Mutating a minibinder against a DUF2529 protein

The starting design is a 65-residue minibinder that lays two helices across a largely helical face of its target, a DUF2529 domain-containing protein from Salisediminibacterium.

Target sequence: MKMFFTQLQGLAKDIEDQEDIIEDAARLLAMSIVSDGSVYWYSEGEMDGIVTQAMTGDDGIPDSKRWSEAHSLSEQDTVVICSKWRDSVSASDVAKRAEEAGATVIGITSAMSVSKDKHDWTTGAELLLVNGVSKGLIPSEDGETRIGTPHLLAGLHVYYTLFFVLRDILDDQMA

Starting binder sequence: HKKIRKSSKKNIAYIIEILFQIFEDFEEEFLAQGPGSKAAKKRKKKFKKTFQRFMKKLLEKYFSQ

Predicted complex (target, then binder):
């Protein structure tokens, strides 16, 4: 238990070190929200919990909608891609469609590596936020494997940092 | 805090003012950071491009009213 909490503190510091990037991401979101654009959320795996938080939680982000192929994207929209897999083909297709529409792309992803032979959708994102998780945080007793990959937990830390900065921006501009 | 619905020229002008304030705040913070890394300068360039894209779209709406 204490080793895992210590590793979480390390992830929290990695997220705090991205403060400038998170502020810029919050400003991009604010521009979409203020200009009546939509915020579309695409997610994969356990990172879908971030989208649930954004759309249904008490600390939600205004004008949030779940990504759908049926939506007509505009240049005032932002697409947030939440996936731990930097080489996801599906996330790459979403990023390409957003780019073709001129929409803003923000990524929330992992610290996992990508094979040199695979496409990395994160290279096309306007801003990339990283949850810091790559390998399991806790080595097994035999030292052969690692467990504890808190992609959602650390992803929600990124989300909340973004939420609070965005909230401050919107409160200042719409008070 | 509710976003403003765009249905008139006055509302579009108000949104344009808000975007300018967001951009000016961004510029102030960037200048306060002093000499930035290459990555920070690249982020600033991307943000300016995105701001210009939003402004162009809003101005087109404004003058089409």
């Amino acid at each position: 238990m204490k080793m895992f909490f210590t590793q979480l503190q390390g992830l929290a510091k990695d997220i705090e070190d991205q403060e400038d990037i998170i502020e810029d991401a919050a400003r991009l979101l604010a521009m979409s929200i203020v200009s009546d654009g939509s915020v579309y959320w695409y997610s994969e795996g356990e990172m879908d919990g971030i989208v649930t938080q954004a759309m249904t939680g008490d600390d939600g982000i205004p004008d949030s909608k779940r990504w759908s192929e049926a939506h007509s994207l505009s240049e005032q929209d932002t697409v947030v891609i939440c996936s731990k897999w930097r080489d996801s083909v599906s996330a790459s297709d979403v990023a390409k469609r957003a780019e073709e529409a001129g929409a803003t792309v923000i990524g929330i992803t992992s610290a996992m590596s990508v094979s040199k032979d695979k496409h990395d959708w994160t290279t096309g994102a306007e801003l990339l936020l990283v949850n810091g998780v790559s390998k399991g945080l806790i080595p097994s007793e035999d030292g052969e494997t690692r467990i504890g990959t808190p992609h959602l937990l650390a992803g929600l830390h990124v989300y909340y940092t973004l939420f609070f900065v965005l909230r401050d921006i919107l409160d200042d501009q719409m008070a | 805090h509710k976003k403003i619905r765009k249905s008139s020229k006055k509302n579009i002008a108000y949104i344009i003012e808000i975007l300018f304030q967001i951009f000016e705040d961004f510029e102030e913070e960037f200048l306060a950071q002093g000499p930035g890394s290459k990555a920070a300068k690249k982020r600033k360039k991307k943000f300016k491009k995105t701001f210009q894209r939003f402004m162009k779209k809003l101005l087109e709406k404004y003058f089409s009213q």

The binder's first helix sets I15, I18, L19, I22 and F26 against the target's D24, R27, M31, V34, S35 and Q173. Its second helix gathers F47, F51 and F54 around the target's M31, and polar contacts line the edges. All structures and binding effects here are computed, and it would take experiments to confirm them. Each design is made from the best one so far, the incumbent, and mutations always refer to the binder.

The first design is Q33I, which replaces a first-helix glutamine that hydrogen bonds to the target's D20. When it is modeled, the complex is essentially unaffected. Isoleucine finds no lasting partner, suggesting that this bond contributes little. The starting design remains the incumbent.

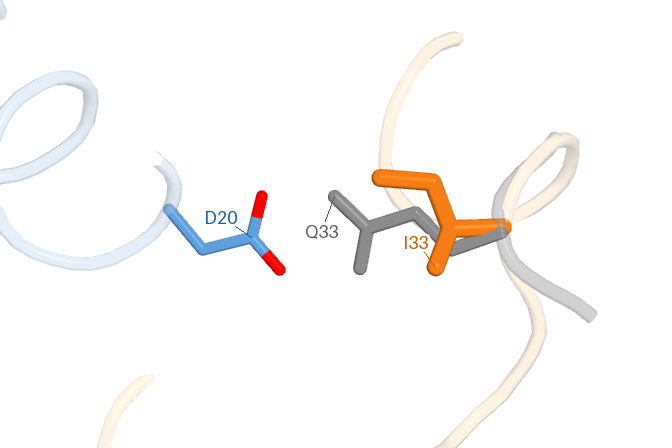
Q33I beside the target's D20, with the old side chain in gray, the new one in orange and target residues in blue. In every panel, a dashed line is a polar contact in that particular model; a bond that most other predictions lack is treated as absent in the text.

D25E lengthens a first-helix aspartate that only grazes the target's R27 and Q173. The variant's affinity is estimated to be close to the incumbent's, and it is not kept. Glutamate reaches Q173 with a hydrogen bond, but an exposed bond may offer little over bonding to water.

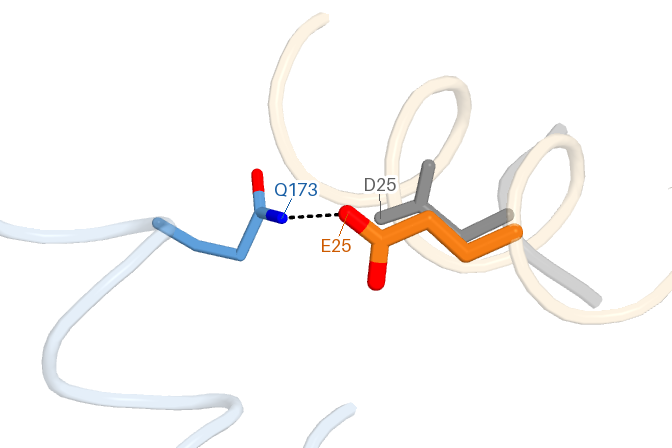
D25E with the target's Q173.

H1F/I4E/E29V changes two residues in the opening loop and one in the first helix. H1 touches the target's M174 and A175 and bonds to the M174 backbone, I4 brushes the target's D36, and E29 forms a salt bridge with the target's R27 near its E23. After these mutations, the binder is predicted to hold on about as tightly as the incumbent, which stays. F1 still touches M174, E4 has no stable contact, and V29 skims E23 and R27. Small effects could be cancelling.

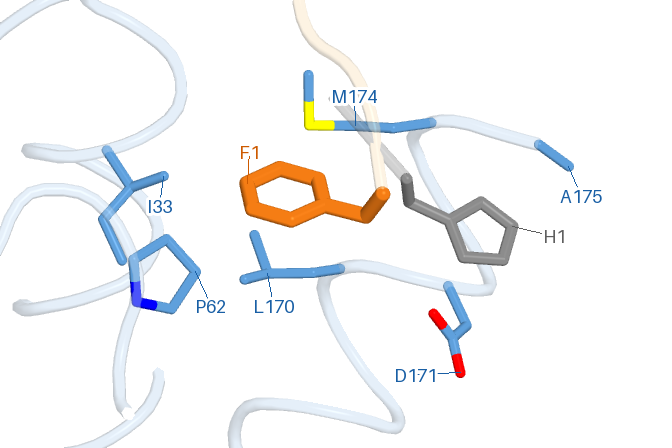
H1F among the target's I33, P62, L170, D171, M174 and A175.

F51L alters a second-helix phenylalanine that rests on the target's M31. When it is modeled, the complex is greatly destabilized, and the mutation is dropped. The binder can no longer be placed reliably, so there are no new contacts to read. Leucine may be unable to fill the space the ring occupies.

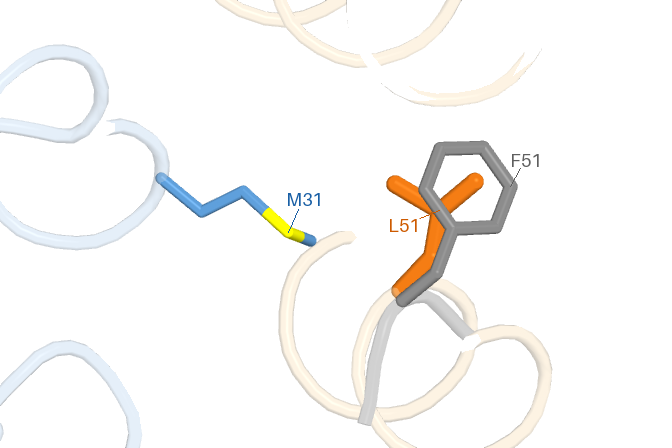
F51L with the target's M31.

L19K puts lysine where a first-helix leucine lies against the target's M31 and V34. Affinity is estimated to be far lower than the incumbent's, so leucine stays. No trustworthy bound arrangement emerges. A likely cause is the cost of stripping water from a charge to set it among nonpolar side chains.

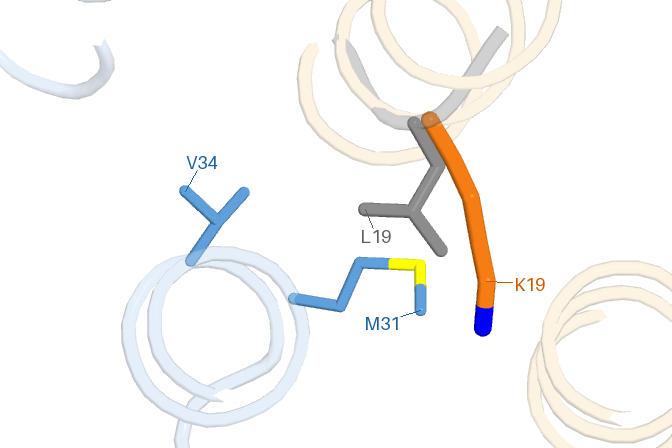
L19K laid onto the earlier design's pose, with the target's M31 and V34.

K3N changes a loop lysine with no consistent target contact. The binder is expected to hold on about as tightly as before, and the incumbent stands. Asparagine finds no partner either, as befits a position outside the interface.

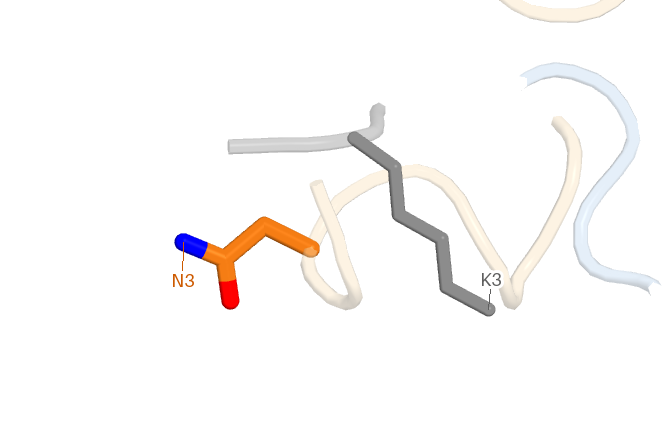
K3N with the old binder laid onto the new pose and no target residue near enough to draw.

I15L swaps a first-helix isoleucine, seated on the target's V34 and S35, for its isomer. When it is modeled, the complex is destabilized, and the mutation is discarded. Leucine keeps V34 but loses S35, and among other shifts the binder's L19 comes away from V34. Since the two side chains are equal in size, their branching probably matters.

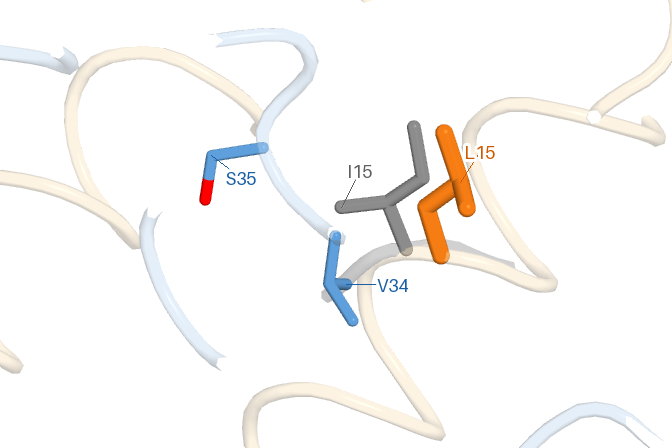
I15L with the target's V34 and S35.

E29V now appears alone, removing the glutamate that pairs with the target's R27 and sits near its negatively charged E23. Estimated affinity is close to the incumbent's, so nothing is carried forward. Valine only brushes R27. Losing an attraction and a repulsion together may be an even trade.

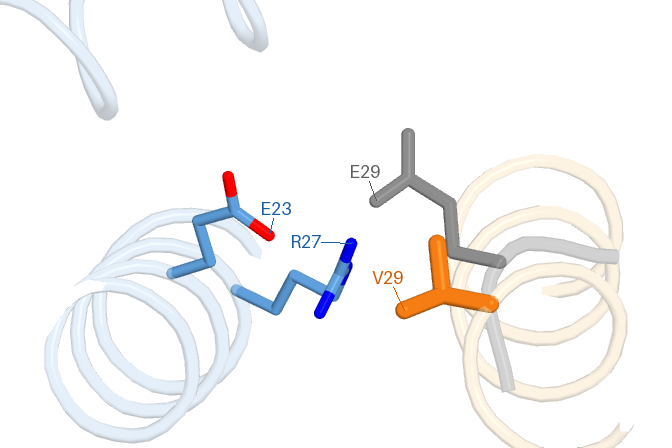
E29V with the target's E23 and R27.

I22S/K46L/F47D spans both helices. I22 lies against the target's R27, M31 and Q173, K46 grazes its A125 and E126, and F47 covers its R27, L28 and M31. After these mutations, the binder is predicted to hold on far more loosely, and the incumbent stays. The model settles on no reliable placement. Making two hydrophobic residues polar beside M31 is a plausible cause, though no single mutation can be blamed.

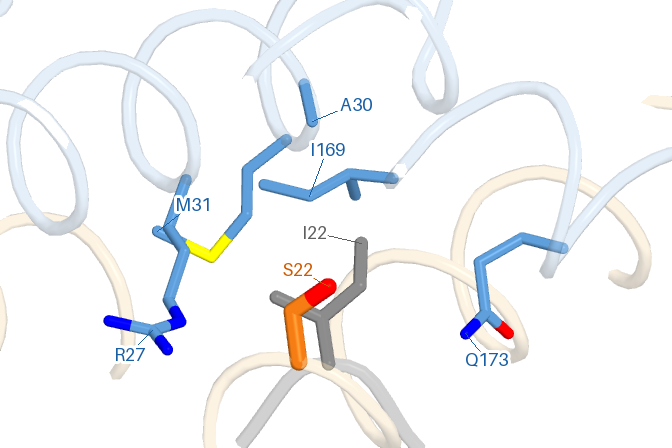
I22S laid onto the earlier design's pose, with the target's R27, A30, M31, I169 and Q173.

T50V replaces a second-helix threonine that touches the target's L28 and hydrogen bonds to its E126. When it is modeled, the complex is stabilized, and this design becomes the incumbent. Valine keeps the L28 contact and gives up the bond, while the binder's K46 settles against E126. A methyl in place of a hydroxyl probably suits the nonpolar L28 without much change of shape.

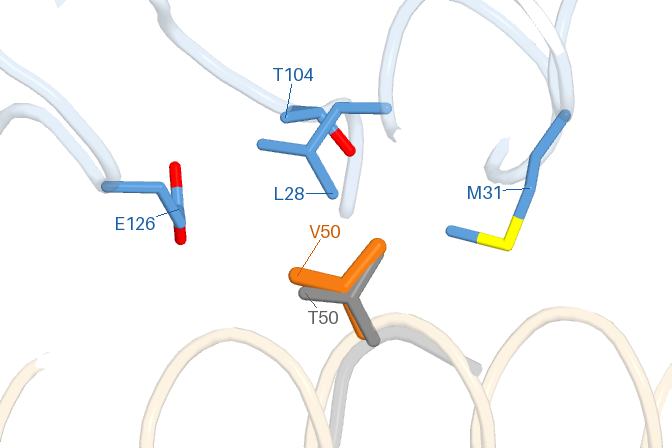
T50V with the target's L28, M31, T104 and E126.

K3H/Y14H/I15N changes the unengaged loop lysine, a first-helix tyrosine that skims the target's Q173, and the isoleucine on its V34 and S35. Affinity is estimated to be far below the incumbent's, and the set is dropped. Neither histidine makes a lasting contact, while N15 touches V34 and bonds to its backbone. Given I15L, losing the isoleucine is the leading suspect, though this design does not isolate it.

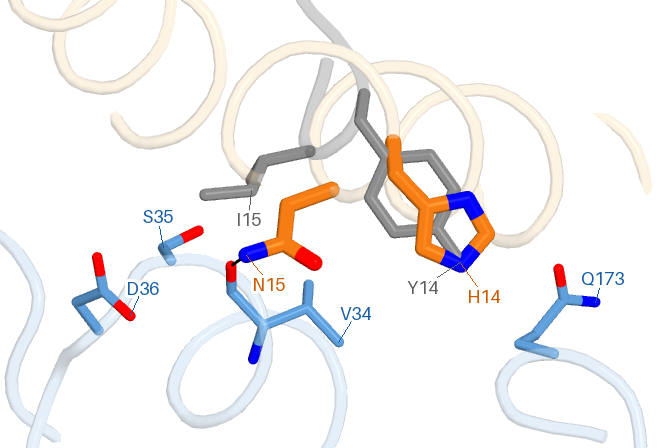
I15N and Y14H with the target's V34, S35, D36 and Q173.

Next is I4L/E29D/F54H. In the incumbent, I4 has no regular partner, E29 sits near the target's E23, and F54 on the second helix covers the target's M31, S32, S35 and Q76. After these mutations, the binder is predicted to hold on more tightly, so all three enter the incumbent. L4 remains free, D29 forms a salt bridge with the target's R27 while still near E23, and H54 keeps all the old partners but S35. The binder's V50 also reaches M31. Histidine may suit this partly polar patch, but the credit cannot be divided.

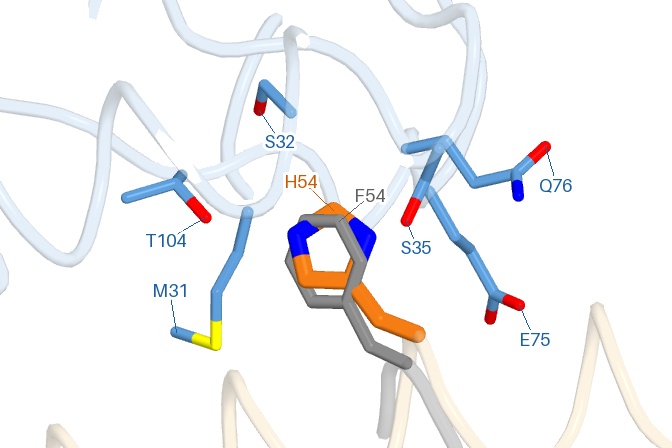
F54H with the target's M31, S32, S35, E75, Q76 and T104.

R53K exchanges a second-helix arginine that hydrogen bonds to the target's T104 and G102 backbone. When it is modeled, the complex is about as stable as before, and arginine stays. Lysine keeps both bonds and adds one to the backbone of the target's E75. Either long, positive donor seems to serve.

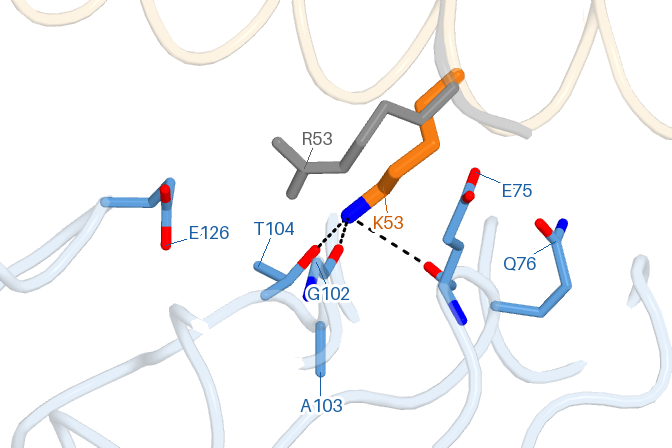
R53K with the target's E75, Q76, G102, A103, T104 and E126.

L58V shortens a second-helix leucine in glancing contact with the target's S35 and Q76. Affinity is estimated to be near the incumbent's, and the mutation is not adopted. Valine still grazes S35. The binder's H54 gains a bond to S35 and its K57 a salt bridge to the target's E75, so the contacts alone do not explain the flat result.

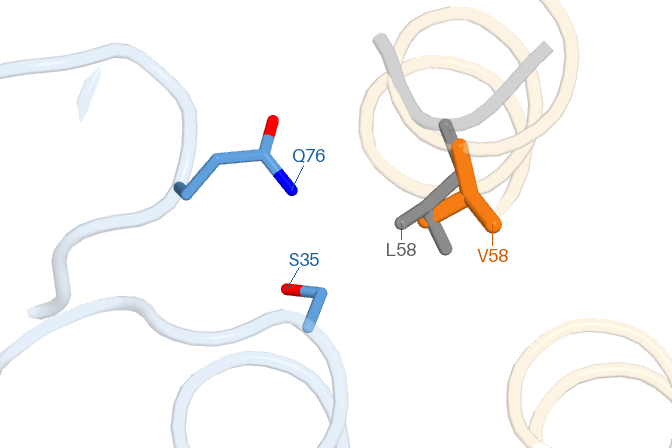
L58V with the target's S35 and Q76.

K57Y replaces a second-helix lysine that leans on the target's Q76. The binder is now expected to hold on more tightly, and this design becomes the incumbent. Tyrosine keeps Q76 and both touches and hydrogen bonds to the target's D36, which also gains a salt bridge from the binder's K61. A rigid ring tipped with a hydroxyl probably spans this polar edge better than a flexible lysine.

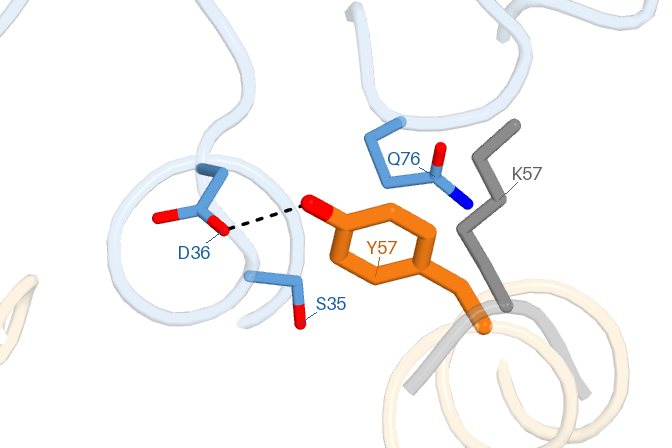
K57Y with the target's S35, D36 and Q76.

I18T puts a smaller, more polar residue where a first-helix isoleucine meets the target's Q173. When it is modeled, the complex is strongly destabilized, so isoleucine stays. Threonine touches the target's V34 and Q173, but the binder's Y57 loses its hold on the target's D36. The local contacts do not explain so large a drop, though reduced nonpolar bulk may alter how the helices sit.

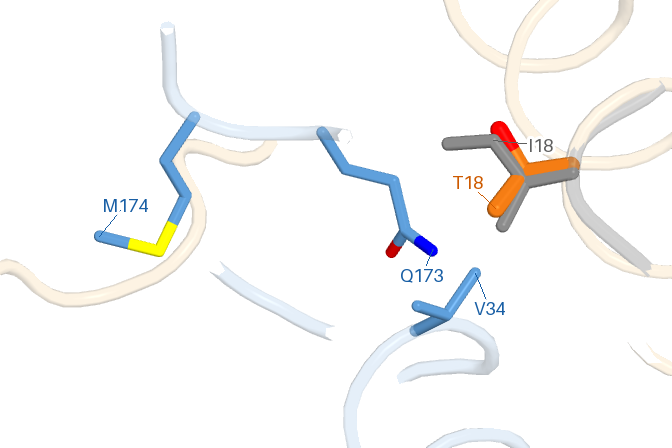
I18T with the target's V34, Q173 and M174.

K2S changes another loop lysine without a lasting partner. Its estimated affinity is close to that of the incumbent, which is retained. Serine is equally unengaged, and the binder's L4 slips off the target's M174 at no apparent cost.

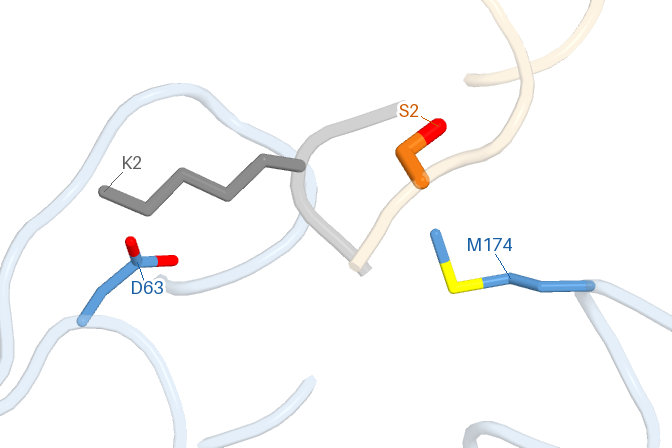
K2S with the target's D63 and M174.

F51M places methionine where the second-helix ring meets the target's M31. After this mutation, the binder is predicted to hold on far more loosely, and phenylalanine stays. M51 still touches M31, but the binder's L19 no longer does. Together with F51L, this suggests that hydrophobicity alone is insufficient and that the broad ring supports the packing around it.

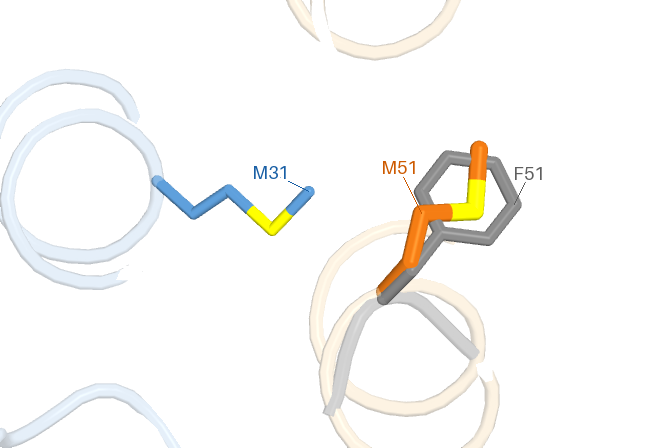
F51M with the target's M31.

Y14R replaces a first-helix tyrosine that now hydrogen bonds to the backbone of the target's Q173. When it is modeled, the complex is essentially unchanged, and the incumbent stands. Arginine bonds to the same backbone, so the ring itself seems dispensable.

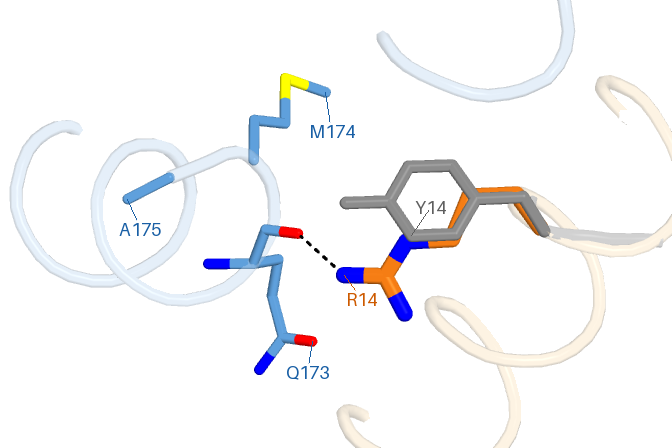
Y14R with the target's Q173, M174 and A175.

The best design overall carries I4L/E29D/T50V/F54H/K57Y. It is predicted to bind far better than the starting design, and its interface is modeled with confidence.

Final binder sequence: HKKLRKSSKKNIAYIIEILFQIFEDFEEDFLAQGPGSKAAKKRKKKFKKVFQRHMKYLLEKYFSQ

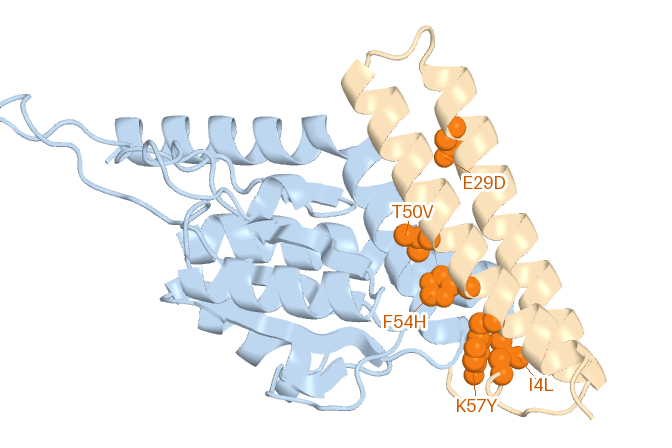
The whole final complex, with the target in pale blue, the binder in pale orange and side chains that differ from the start as orange spheres.

The predictions favor a closely fitted hydrophobic core over the target's L28, M31 and V34, extending toward its Q173. On the binder, that means isoleucine at 15 and 18, leucine at 19, valine rather than threonine at 50, and phenylalanine at 51. The binder's I22 and F47 appear to belong to this core too, though they are only changed together.

Around the core, the predictions favor side chains that can both pack and hydrogen bond, most clearly the binder's Y57 against the target's D36 and Q76. Histidine at binder position 54 and aspartate at 29 are compatible with improved predicted binding, and either arginine or lysine serves at 53. The opening loop and positions 14, 25, 33 and 58 tolerate some change. The things to avoid are adding charge or polarity to the core, reshaping positions 15 and 51 even conservatively, and assuming that an extra hydrogen bond or salt bridge at the rim will raise predicted affinity.